# Substitutions in a minibinder against DNA polymerase III subunit chi

The target was DNA polymerase III subunit chi from Gammaproteobacteria.

Target sequence: MTQIDFYVLDQGNKREAESFACRLLEKAVQTSEVIYVHTASLLQAQQLDALLWTYREDSFLPHALYDEEKEAAIPIRIGFAAPDTDYLENMATNGLLVNLTTETPAFYRAFPRMMEIVFSDPSMQQLARERYRQYREEGHSINTHKIKAKEA

Starting binder sequence: LLKHYKVKEYISKKIFMQRLSAVLDELFKDVDSKKLREIYKKFKKKLFEISQENFAKKVIKPAEKFLEDLSPVISKKDLQKIIDFFEKELFN

All structures and effects on binding described here were computed, and none has been tested experimentally.

## Round 1: S21A

In binder helix 1, S21 lay against target P62. Replacing it with alanine was predicted to boost binding, and the variant became the current lead. A21 contacted target W53, F60 and P62, a nonpolar patch that probably suited a methyl group better than a hydroxyl.

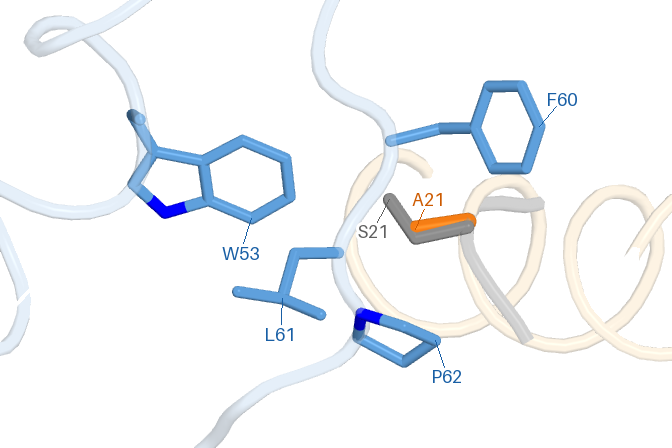
S21A near target W53, F60, L61 and P62, with the old side chain gray, the new one orange and target residues blue. Only one of the repeated predictions is pictured each time, with dashes for its possible hydrogen bonds; the text goes by what most predictions agree on, which may be fewer bonds.

## Round 2: D25F

One turn along the helix, D25 rested on target F60 and P62. Phenylalanine left predicted binding essentially unchanged and was not adopted. The ring reached target V29 and kept P62 but lost F60, perhaps an even trade.

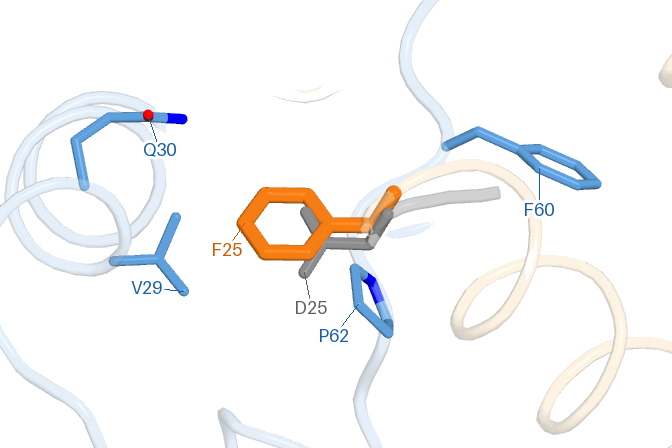
D25F beside target V29, Q30, F60 and P62.

## Round 3: I15V, M17K, D25F, F48L

Binder I15 grazed target E69, D25 lay on F60 and P62, and both M17 and helix 2 residue F48 contacted W53. With all four substitutions the modelled interface improved, giving a new current lead. V15 packed against target E69, K17 retained W53, F25 covered V29, P62 and P75, and L48 only brushed W53 and T54. Binder L20 also gained target F60. Broader nonpolar packing may have helped, although this round could not apportion the credit.

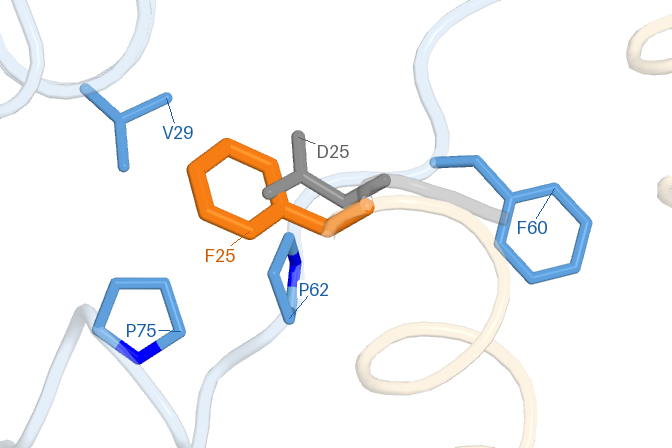
D25F among target V29, F60, P62 and P75.

## Round 4: K14Q, K17L, F25I, Y40S

Binder K14 formed salt bridges with target D49 and E68, K17 contacted W53, F25 spanned V29, P62 and P75, and Y40 lay on F60. The combination was predicted to diminish binding sharply and was dropped. Q14 hydrogen-bonded to target D49 and W53, and L17 added F60, but I25 kept only P62 and S40 scarcely reached F60. Lost charge pairing and thinner packing could both have contributed.

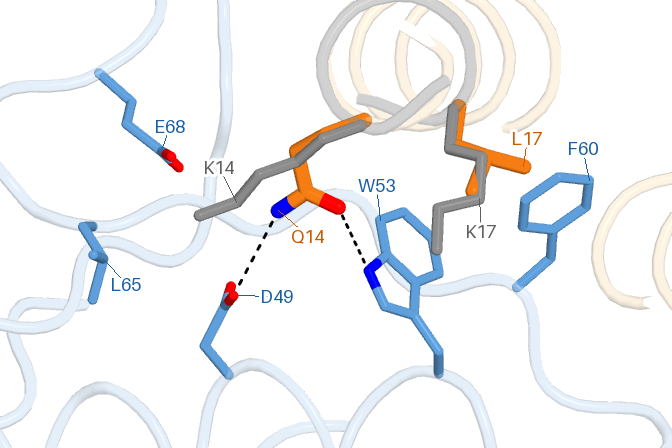
K14Q and K17L with target D49, W53, F60, L65 and E68.

## Round 5: A21Q, A22G, L24M, K44E

Binder A21 sat on target F60 and P62, A22 skimmed P62, A73 and I74, and L24 touched F60. In helix 2, K44 hydrogen-bonded to the target backbone at W53, R56, E57 and S59. The modelled interface deteriorated severely, so the current lead stood. The binder shifted, with Q21 on target W53 and P62, G22 grazing A73 and M24 still on F60. E44 made no stable contact. A carboxylate cannot donate hydrogen bonds to backbone carbonyls, a plausible cause that was not tested alone.

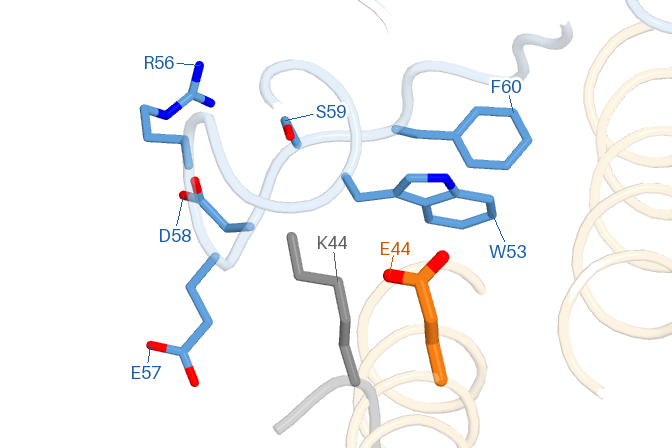
K44E at target W53 and the loop from R56 to F60.

## Round 6: F25S

Serine replaced the binder ring that covered target V29, P62 and P75. This was predicted to destabilize the complex greatly, and F25 stayed. S25 touched target F60 and P62 but neither V29 nor P75. The larger side chain evidently mattered in this lead, although its neutral showing against aspartate in round 2 suggested a dependence on neighbouring residues.

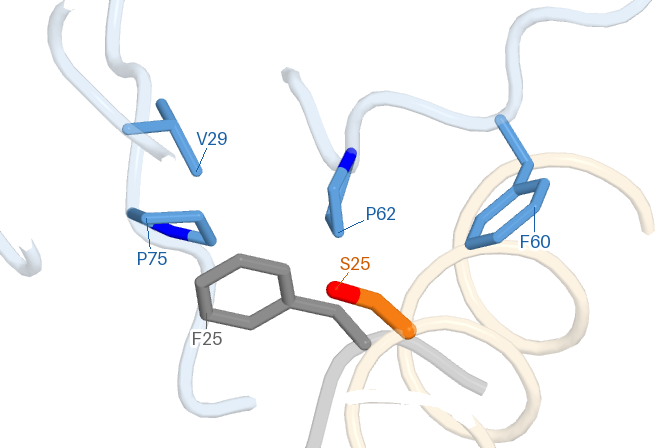
F25S near target V29, F60, P62 and P75.

## Round 7: Q18E, F25W, Y40K, K42E

Binder Q18 contacted target A64 and hydrogen-bonded to E68, F25 lay across V29, P62 and P75, and Y40 touched F60. K42 had no consistent partner. Predicted binding held about level, and the set was not kept. W25 retained target V29 and P62, K40 retained F60, and E42 remained unengaged. E18 kept A64 but lost the hydrogen bond and sat near the like charges of target D49, E68 and E69. The contacts did not explain why this was tolerated.

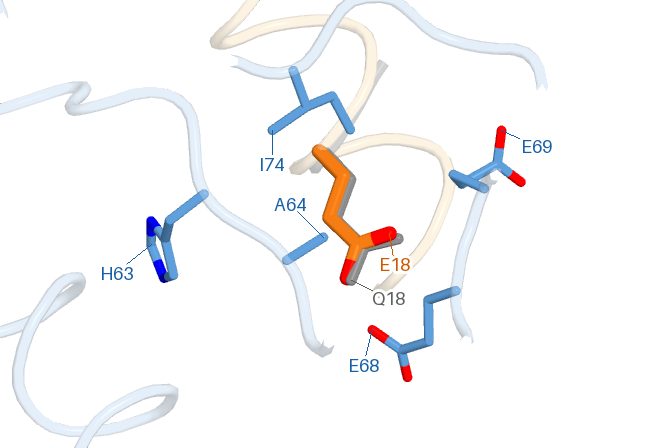
Q18E with target H63, A64, E68, E69 and I74.

## Round 8: L48Y

Binder L48 made only glancing contact with target W53 and T54. With tyrosine there, the modelled interface deteriorated, and leucine was retained. Y48 packed against both residues, but binder K44 lost a hydrogen bond to target S59. The extra bulk may have disturbed the neighbouring lysine.

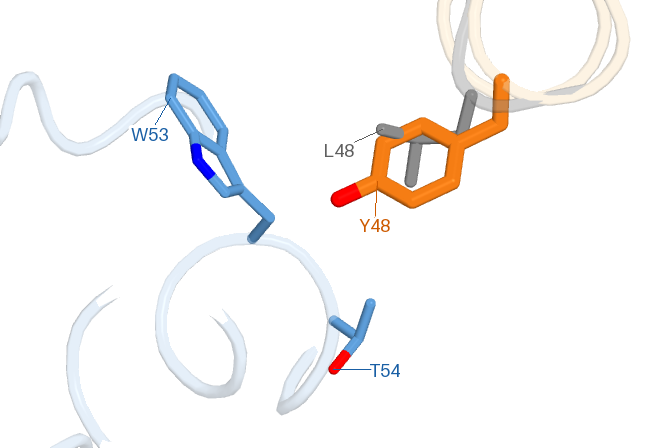
L48Y beside target W53 and T54.

## Round 9: Y40K

Binder Y40 rested against target F60. Lysine, now introduced alone, made no appreciable difference to predicted binding, and the current lead was unchanged. K40 also packed against F60, suggesting that its methylene chain could stand in for the ring.

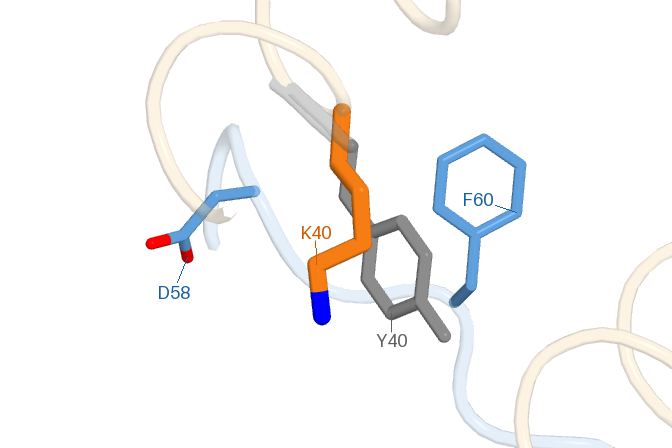
Y40K near target D58 and F60.

## Round 10: A21R

Arginine replaced binder A21, which nestled against target F60 and P62. A steep drop in binding was predicted, and the substitution was discarded. The binder could not be placed reliably on the target. A long, charged side chain probably did not fit this close nonpolar contact.

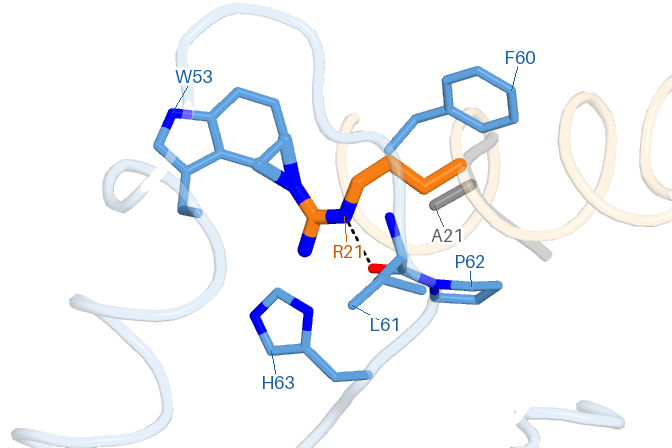
A21R with target W53, F60, L61, P62 and H63.

## Round 11: Q18N, F25M, R37S, K44F

Binder Q18 bonded to target E68, F25 covered V29, P62 and P75, R37 formed salt bridges with E26 and D58, and K44 gripped the backbone around E57. Together the substitutions were predicted to destabilize the complex severely, and none was carried forward. No trustworthy binding arrangement emerged. Phenylalanine could not supply the lysine's hydrogen bonds, nor serine the arginine's charge, but the individual effects remained unresolved.

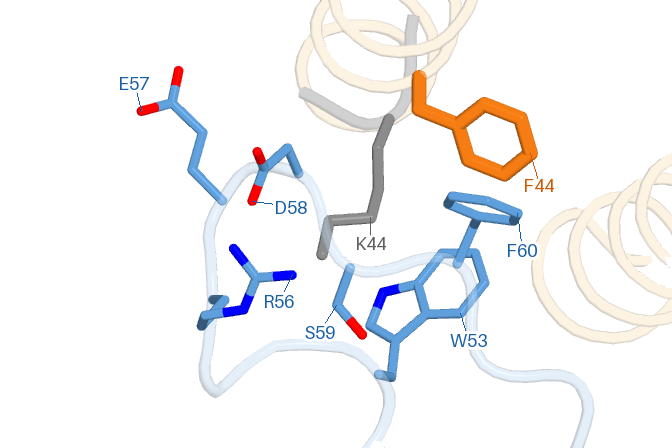
K44F at target W53 and the loop from R56 to F60.

## Round 12: L48F

Binder L48, which lightly touched target W53 and T54, reverted to the starting phenylalanine. The reversion was predicted to diminish binding and was set aside. F48 packed against target W53, while binder K44 again lost a hydrogen bond to target S59, and binder F25 lost target P75. Both aromatic residues thus fared worse than leucine, implying that F48L had contributed in round 3.

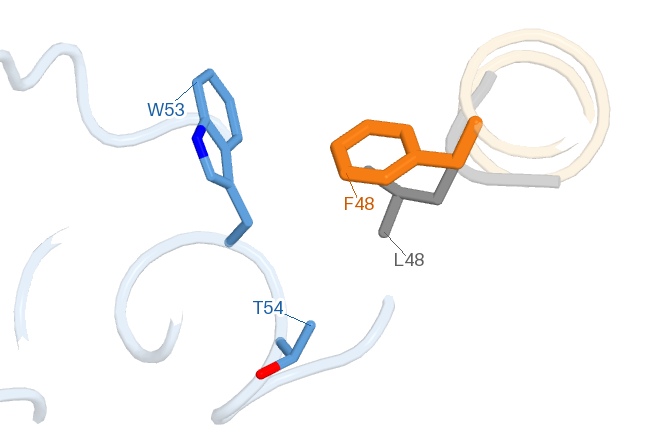
L48F beside target W53 and T54.

## Round 13: R19T

Binder R19 packed against target E69 and formed a salt bridge with it. The modelled interface deteriorated with threonine, so arginine stayed. T19 contacted target A72 instead. Loss of the charge pair was the likeliest reason, although packing around target F60 also rearranged.

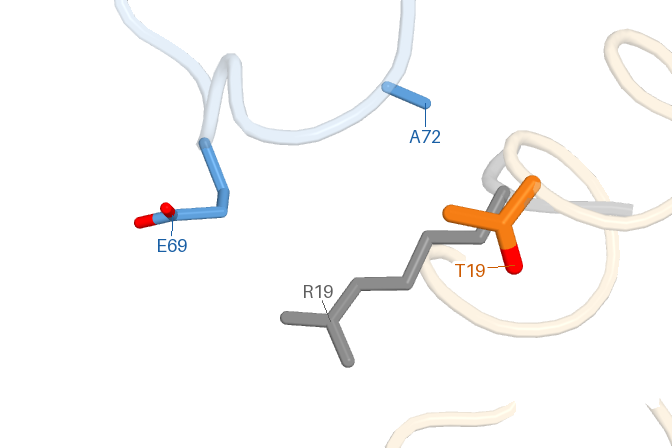
R19T near target E69 and A72.

## Round 14: V15L

Binder V15 also lay against target E69. Leucine had little effect on predicted binding and was not taken up. L15 only grazed E69, much as the starting isoleucine had, so this contact probably contributed little.

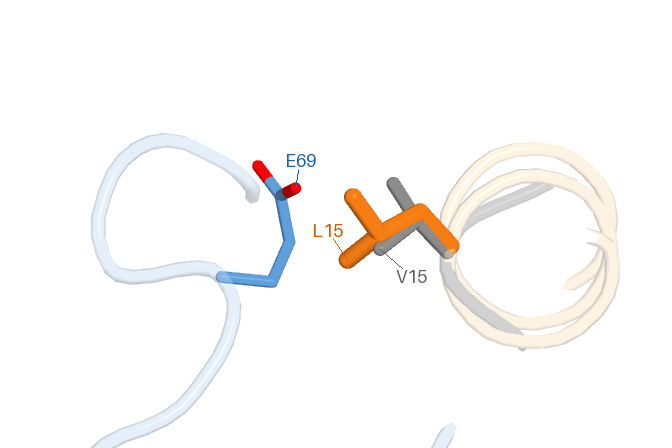
V15L next to target E69.

## Round 15: K17L, A22G, Y40G, L48Y

Binder K17 contacted target W53 and Y40 contacted F60, while A22 brushed P62, A73 and I74, and L48 brushed W53 and T54. The set was predicted to diminish binding substantially and was rejected. L17 added target F60, G22 merely grazed P62, G40 lost contact, and Y48 packed against T54. L48Y had already been unfavourable alone, and two helix-weakening glycines may have compounded the loss.

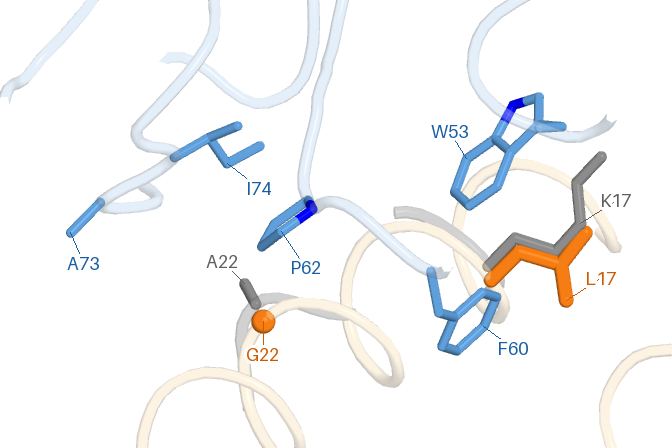
K17L and A22G with target W53, F60, P62, A73 and I74.

## Final design and target preferences

The best design came from round 3 and carried I15V, M17K, S21A, D25F and F48L. Its interface was modelled with confidence, and it was predicted to bind far better than the starting design.

Final binder sequence: LLKHYKVKEYISKKVFKQRLAAVLFELFKDVDSKKLREIYKKFKKKLLEISQENFAKKVIKPAEKFLEDLSPVISKKDLQKIIDFFEKELFN

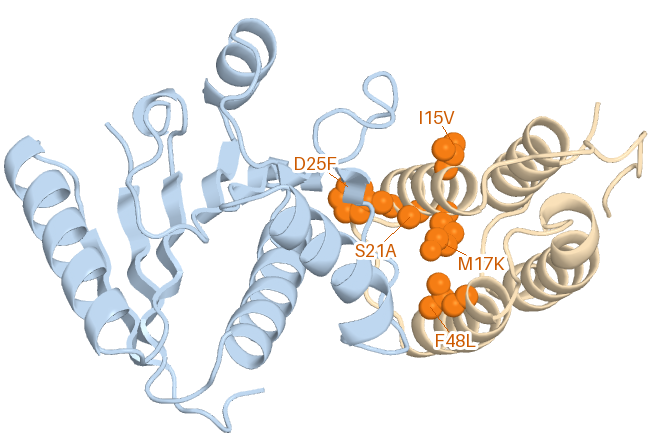
The final complex, with the target pale blue, the binder pale orange and side chains that differ from the start as orange spheres.

The predictions favored nonpolar coverage of target F60 and P62, with a small alanine at binder position 21 and a large aromatic at 25 extending toward target V29 and P75. Binder L20, L24, Y40 and F43 completed the packing around target F60, and lysine was tolerated at binder position 40.

Around this patch, the models favored basic binder residues: K14 for target D49 and E68, R19 for E69, R37 for E26 and D58, K41 for E57, and K44 for the backbone at W53, R56, E57 and S59. Of these, only R19 was tested alone.

On the binder, the predictions argued against arginine at 21, serine at 25, threonine at 19, and phenylalanine or tyrosine in place of leucine at 48. With less certainty, they also disfavored replacing K44 or introducing glycine into the contacting helices.